Researcher: The target is an archaeal 7-cyano-7-deazaguanine synthase, or possibly one domain of it: MNKIDELINWFDGKKKVLIALSGGVDSALVAYTAFQKLGASAIAVTADYKTLSNDELNSAQRISSEIGIKQIIINYNELENENFVRNDNMRCFYCRDELATNLNHLAKKLCIETIVDGTQLDDLGDYRPGIDALHSNGIRSPLVEIGFTKRQIREESKKIGLSVYDRPSNSCLASRIPWGQRVSAERLTRIEVGESFVKQILHVNQVRVRDFDGVAKIEIEKNQLEQLADKTKLNEITLKLEQIGFKSVLIDQEGYKSGKINVIAD

The starting binder is a nanobody, numbered sequentially along its chain: QVQLQESGGGLVQAGGSLRLSCAASGTIVSINAMGWYRQAPGKEREFVATIGTRGLTAYADSVKGRFTISRDNAKNTVYLQMNSLKPEDTAVYYCAVLIQIYGTEEYWGQGTQVTVSS

Predicted complex (target, then binder):
């Protein structure tokens, strides 16, 4: 039996299921397979908690529209959560705990007993306080239970025609702020807008604008750093980032690497 | 703003067919998943069928094999072909957009009556 059929059959015997749908491929595959098995009894939920990038929110809406699954958008403001805003090494726990609380409240209102997320095998094995928060709140992870890896998820998503199959993984905007520096709406806005400017000017898909107390440190893939030898582009980026609130702009000469901002990442 | 207008309802004998249409404003059909729901007198509104932007479909068990949902993006219109109609299919049929911001009203048309006589 292939793994996609096992994933579809994971929903066998479930009456109604709530799927935490982000803009990424992992949760998209879970939503697709839930919809294939349960039809209208599968409901996707996307949380707009104010620290989610607009690109992620738009991607989640595109995914639900492509699949044909009903999508509910819930709103809450993560920036009102002091535990999150302090931005210590438990930030991801507090983020996911609040998400799980809101998902459970909605599930109760809809009389839904089963809530699932898009956690997959390659998410395990590292320090993952966010996964711990979701699990302790009763949220299940079918991709882990079946044994899907990231590569397998992308392969199956391509076969079924999900447009997000090759979309890069995206961490939350708060990860651009070093632990110990507070997360604020102003900082998140300048990070998001700054990443958009860099993407537009350099025509790249992977950008991180790190915010070190107002100093922007730009990370792009190493093979794209040559574009910044063009002083016109570098000057345009610098000017635009300073106009949106950064004190100064630095380029990371080693390029983008996951988890680079601090001693322990994400 | 979302505007949905259903048409094509009417009276039909059991075993007959009807085709419902849902005309939508702007580009609503081309960029959204769409659905059909129905409400019989004295009953709650129930799911009938959905169609995604790439043509993926799902149906309620009570209509599988008899009803077909389709879309025409050029006309910004969604259709429901209803075959082998039964008296229990009698209801007001509603077209809907399958996205909801929690706490707000869902987007529905005004409905079209389908009556199936025995």
């Amino acid at each position: 039996m292939n793994k996609i059929d096992e994933l579809i059959n994971w929903f066998d015997g479930k009456k109604k299921v709530l799927i935490a749908l982000s803009g990424g491929v992992d949760s998209a595959l879970v939503a697709y397979t839930a919809f294939q098995k349960l039809g209208a009894s599968a409901i996707a939920v996307t949380a707009d908690y104010k620290t989610l990038s607009n690109d992620e929110l738009n991607s989640a809406q595109r995914i639900s529209s492509e699949i044909g699954i009903k999508q509910i958008i819930i709103n809450y403001n993560e920036l009102e959560n002091e535990n999150f805003v302090r931005n210590d090494n438990m930030r991801c726990f507090y983020c996911r705990d609040e998400l799980a609380t809101n998902l459970n409240h909605l599930a109760k209102k809809l009389c839904i007993e089963t809530i699932v997320d898009g956690t997959q095998l390659d998410d395990l094995g590292d320090y993952r306080p966010g996964i711990d928060a979701l699990h302790s709140n009763g949220i299940r992870s079918p991709l882990v239970e079946i044994g899907f890896t990231k590569r397998q998820i992308r392969e199956e998503s391509k076969k079924i025609g999900l447009s997000v199959y090759d979309r890069p993984s995206n961490s939350c905007l708060a990860s651009r702020i070093p632990w110990g520096q507070r997360v604020s709406a102003e900082r998140l806005t300048r990070i998001e807008v700054g990443e958009s400017f860099v993407k537009q000017i350099l025509h790249v898909n992977q950008v991180r604008v790190r915010d070190f107390d107002g100093v922007a440190k730009i990370e792009i893939e190493k093979n794209q750093l040559e574009q910044l030898a063009d002083k016109t582009k570098l000057n345009e980026i610098t000017l635009k980032l300073e106009q949106i609130g950064f004190k100064s702009v630095l380029i990371d000469q080693e390029g983008y690497k996951s988890g680079k901002i601090n001693v322990i990442a994400d | 703003q979302v505007q949905l207008q259903e048409s094509g309802g009417g009276l039909v004998q059991a075993g007959g067919s009807l085709r419902l249409s849902c005309a939508a404003s702007g580009t609503i059909v081309s960029i959204n998943a769409m659905g059909w729901y129905r409400q019989a007198p004295g009953k709650e509104r129930e799911f009938v069928a959905t169609i995604g932007t790439r043509g993926l479909t799902a149906y309620a068990d009570s209509v599988k094999g008899r009803f077909t949902i389709s879309r025409d993006n050029a006309k910004n219109t969604v259709y429901l072909q209803m075959n082998s109609l039964k008296p229990e299919d009698t209801a007001v049929y509603y077209c809907a957009v399958l996205i909801q911001i929690y706490g707000t009203e869902e987007y529905w048309g005004q409905g079209t009556q389908v009556t199936v006589s025995s």

Where do they meet?

Modeller: The binder's CDR1 and CDR2 lie against the target helix carrying S65 and E66, with CDR2 also reaching target F35. CDR3 pairs its backbone with the target strand at Q71 and I73. All structures here are computed, and each effect on binding reflects a model's assessment of the interface, not a measurement.

Researcher: With that design as the reference, what about A33T? In CDR1, A33 rests against target S65 and G68.

Modeller: It comes out far behind in the prediction, with no reliable binding arrangement. A branched side chain may not fit so near the target's backbone.

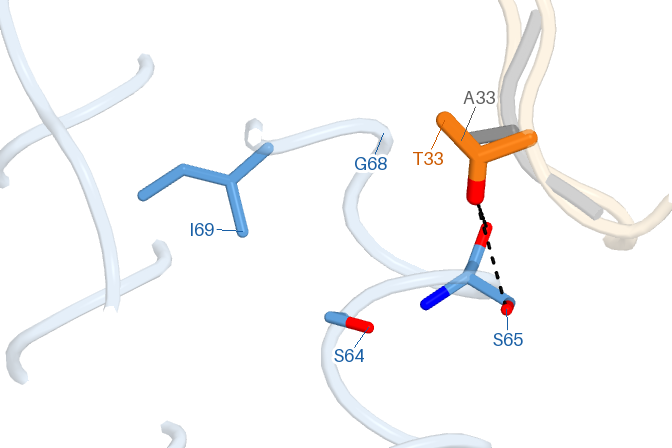
A33T is shown with target S64, S65, G68 and I69, with the old side chain gray, the new one orange and target residues blue. These views use one predicted model apiece and draw its polar contacts as dashes; the text follows the consensus of the predictions, so the two can differ.

Researcher: And I99L? In CDR3, I99 lies against target Q61, Q71 and I73.

Modeller: It underperforms badly in silico, and the binder's placement becomes uncertain. Leucine is equally large, so isoleucine's shape and preference for extended backbone may matter.

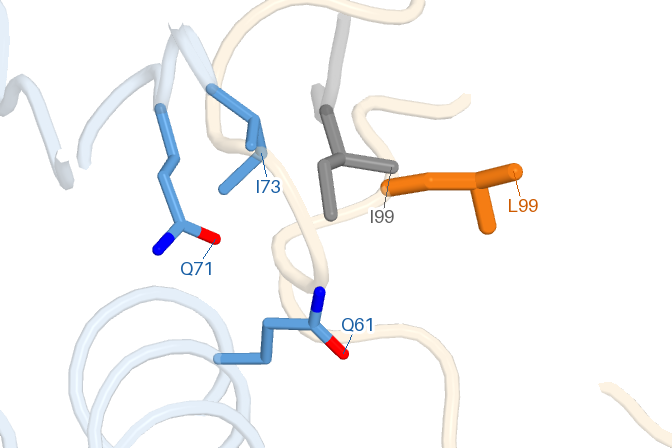
I99L is overlaid on the earlier complex near target Q61, Q71 and I73.

Researcher: Its neighbour L98 makes a backbone hydrogen bond with target Q71. What does L98R do?

Modeller: It is predicted to destabilize the complex greatly, leaving no dependable arrangement. A positive charge beside target K70 could be unfavorable.

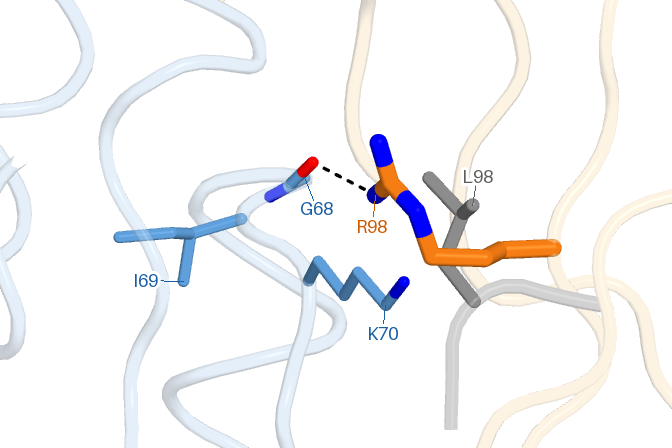
L98R is shown with target G68, I69 and K70.

Researcher: What about V29I+I101T? V29 in CDR1 has no consistent contact, and I101 in CDR3 grazes target I73 and N75.

Modeller: The prediction is essentially level with the reference, which stays. I29 remains uninvolved and T101 grazes the same residues, suggesting both are peripheral.

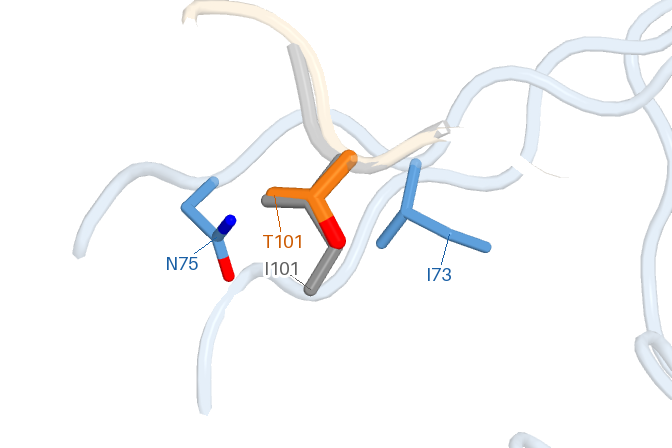
I101T is shown with target I73 and N75.

Researcher: And I99A+E106Y, both in CDR3? I99 touches target Q61, Q71 and I73, while E106 forms a salt bridge with target K70.

Modeller: The pair comes out far behind in the prediction, without a trustworthy placement. Hydrophobic bulk and a complementary charge disappear together, so either could be responsible.

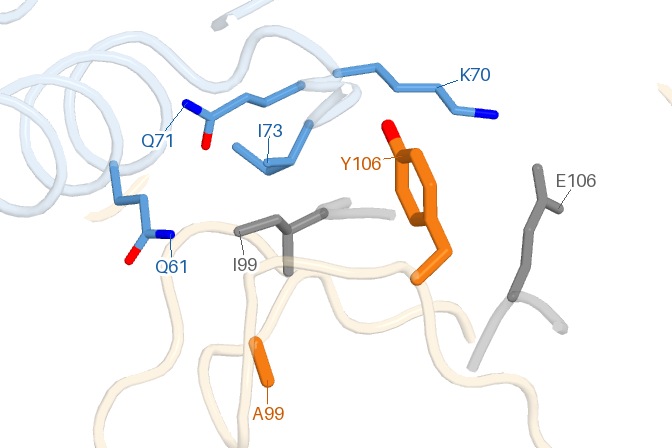
I99A+E106Y is overlaid on the earlier complex near target Q61, K70, Q71 and I73.

Researcher: In CDR2, R54 leans on target E66. How does R54T fare?

Modeller: It outperforms the reference in silico and replaces it. T54 keeps that contact and adds a hydrogen bond to E66's backbone, which a short polar side chain may reach more easily. Binder Y102 also gains a hydrogen bond to target D48, while I99 loses target I73.

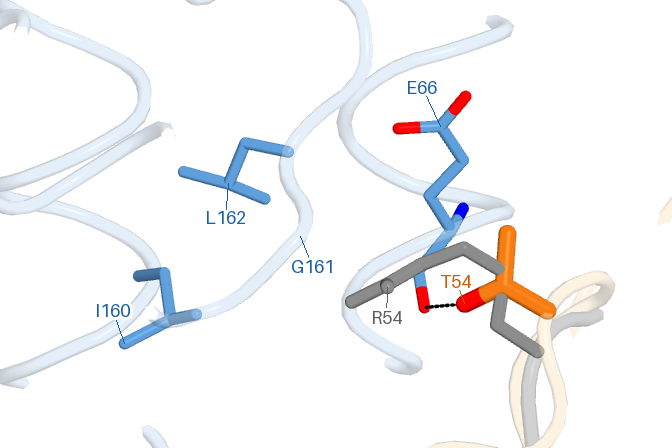
R54T is shown with target E66, I160, G161 and L162.

Researcher: Binder I99 now touches target Q61 and Q71. What happens with I99G?

Modeller: A large destabilization is predicted, and no convincing arrangement emerges. Glycine removes the side chain and loosens the backbone, again suggesting that isoleucine supports this stretch.

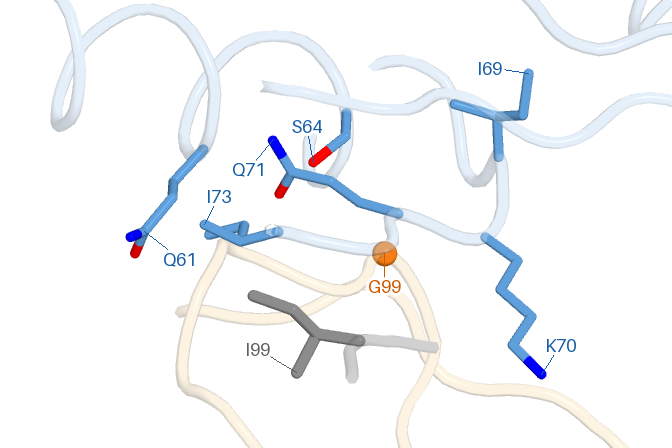
I99G is overlaid on the earlier complex near target Q61, S64, K70, Q71 and I73.

Researcher: What about L98R+G103A in CDR3? L98 rests on target K70 and pairs with Q71's backbone, while G103 brushes target I73.

Modeller: This design underperforms in silico. R98 still touches K70, but trades the Q71 pairing for a hydrogen bond to target G68's backbone. A103 has no consistent contact. Weakened strand pairing may be the cost, though the substitutions' shares are unclear.

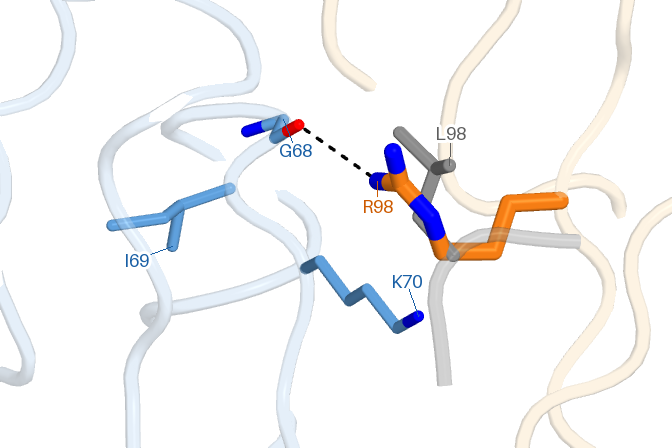
L98R is shown with target G68, I69 and K70.

Researcher: And T57N in CDR2, where T57 has no persistent target contact?

Modeller: Predicted binding is about unchanged, so the reference keeps threonine. N57 skims target F35, while binder T50 loses F35 and A33 loses target S65. This side chain seems to contribute little.

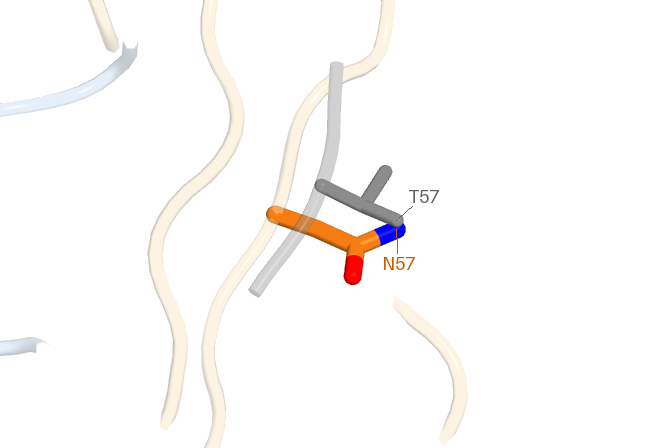
T57N is shown with no target residue near enough to draw.

Researcher: Consider T53Y+Y102Q. In CDR2, T53 touches target S65 and bonds to its backbone. In CDR3, Y102 hydrogen-bonds to target D48, pairs with I73's backbone and lies along I73 to N75.

Modeller: It comes out well behind in the prediction. Both backbone bonds survive, but Y53 no longer nestles against S65, and Q102 loses the D48 bond and packs only against I74. Poorer fit at either position could explain it.

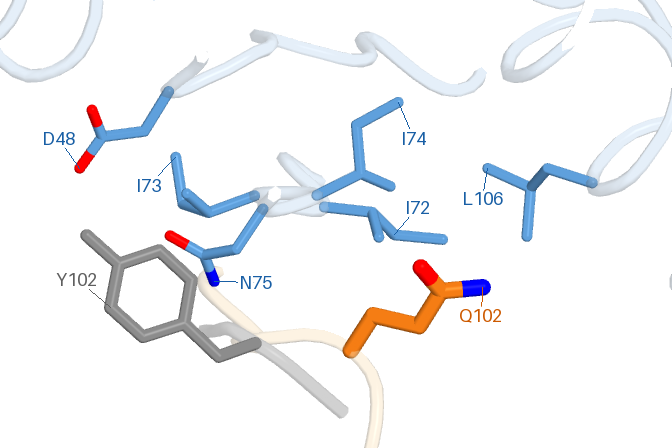
Y102Q is shown with target D48, I72, I73, I74, N75 and L106.

Researcher: What about G52L+T53Q in CDR2? G52 lightly touches target S65, E66 and G68, and T53 sits bonded against S65.

Modeller: The pair is predicted to destabilize the complex severely, and the binder has no clear placement. Two larger side chains may crowd the helix, though neither can be singled out.

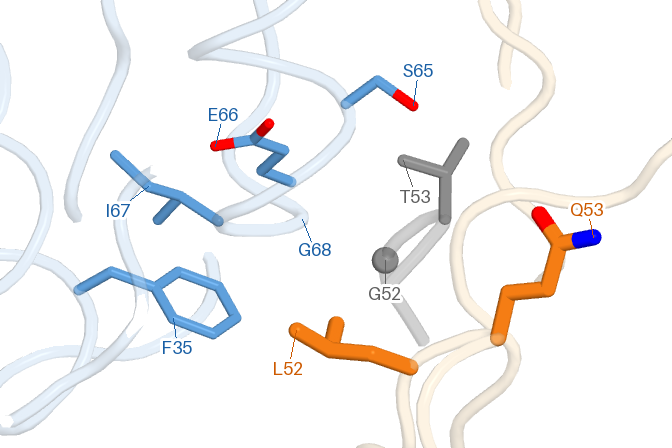
G52L+T53Q is shown with target F35, S65, E66, I67 and G68.

Researcher: And T53A+Y102H? Again, T53 meets target S65, and Y102 meets target D48 and I73 to N75.

Modeller: It comes out ahead in the prediction and becomes the reference. A53 keeps both the backbone bond and the packing at S65. H102 retains only packing against I73, while binder framework residues Y37 and F47 gain target A40 and G39, respectively. The binder may be settling differently, but the contacts don't clearly explain the gain.

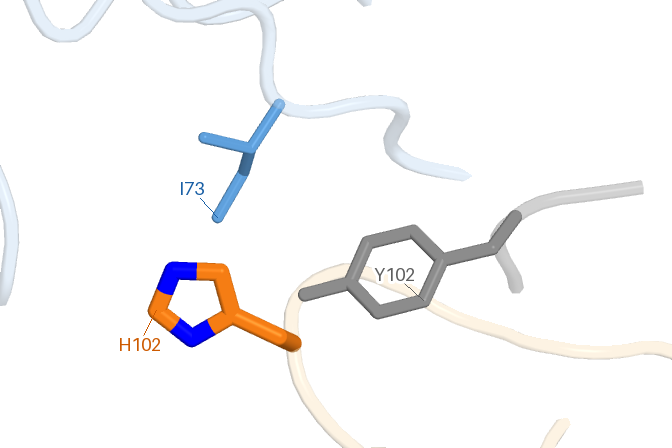
Y102H is shown with target I73, with the old binder overlaid on the new complex.

Researcher: Binder T54 now only grazes target E66. What does T54R do?

Modeller: It underperforms by a wide margin in silico. R54 forms a salt bridge with E66 and touches target S163, but binder N32, A33 and Y37 lose contacts. An exposed salt bridge may not repay the cost of accommodating arginine, consistent with the earlier preference for threonine.

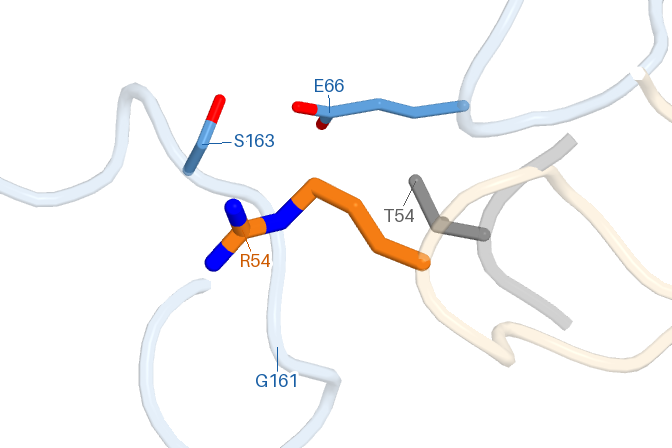
T54R is shown with target E66, G161 and S163.

Researcher: What about A53T, where A53 touches target S65 and bonds to its backbone?

Modeller: It is predicted to stabilize the complex and becomes the reference. T53 keeps both interactions, perhaps with a snugger fit. Binder F47 gains target F35, Q100 hydrogen-bonds to target S64, and T104 meets target K70. Only Y102H separates this design from the earlier R54T reference, so histidine appears to account for the paired substitution's gain.

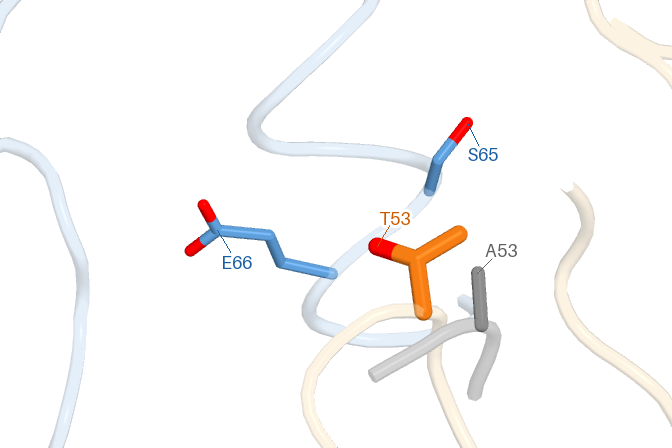
A53T is shown with target S65 and E66.

Researcher: And Y59W? In CDR2, Y59 just brushes target Q36.

Modeller: It falls far behind in the prediction. W59 also just brushes Q36, but the contacts newly gained by binder F47, Q100 and T104 vanish. The larger ring may shift the binder indirectly.

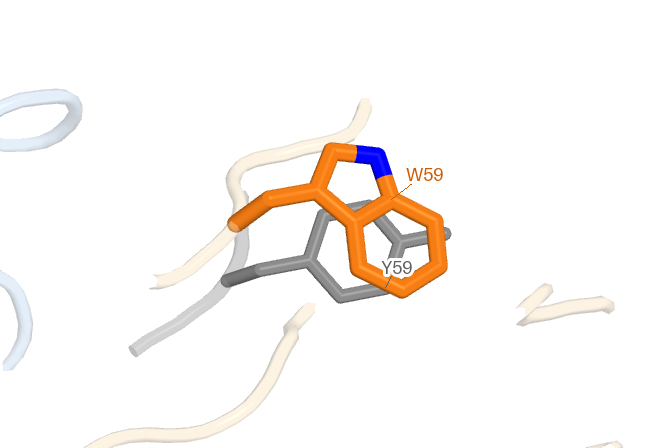
Y59W is shown with no target residue near enough to draw.

Researcher: Which design is best overall?

Modeller: The one carrying R54T+Y102H, which comes out far ahead of the start with a confidently predicted interface: QVQLQESGGGLVQAGGSLRLSCAASGTIVSINAMGWYRQAPGKEREFVATIGTTGLTAYADSVKGRFTISRDNAKNTVYLQMNSLKPEDTAVYYCAVLIQIHGTEEYWGQGTQVTVSS

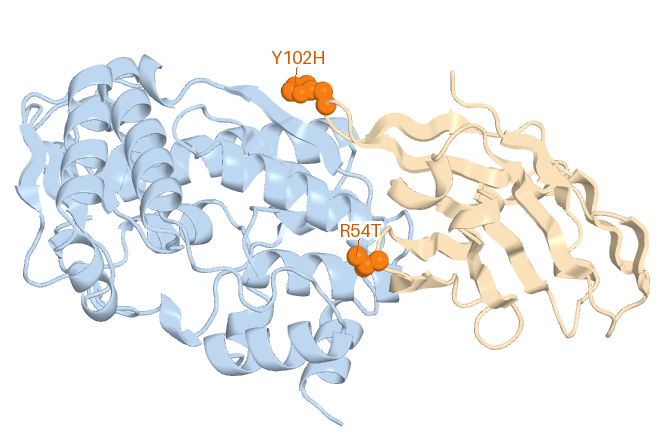
The final complex has the target pale blue, the binder pale orange and side chains differing from the start as orange spheres.

Researcher: What does this target want from a binder?

Modeller: The predictions favor covering target F35 with the binder's aromatic F47 and small T50 and A58, with hydrophobic L56 against target I160. Along the helix, they favor compact threonines at binder 53 and 54, meeting target S65 and E66, and polar Q100 bonding to target S64. Backbone hydrogen bonds join binder T53, T57 and T104 to target S65, Q36 and Q71, respectively.

They also favor keeping binder A33, L98 and I99 and placing histidine at 102, although none of these is a prominent contact in the final model. They disfavor arginine at binder 54 or 98, tryptophan at 59 and, less certainly, bulky side chains at 52 and 53.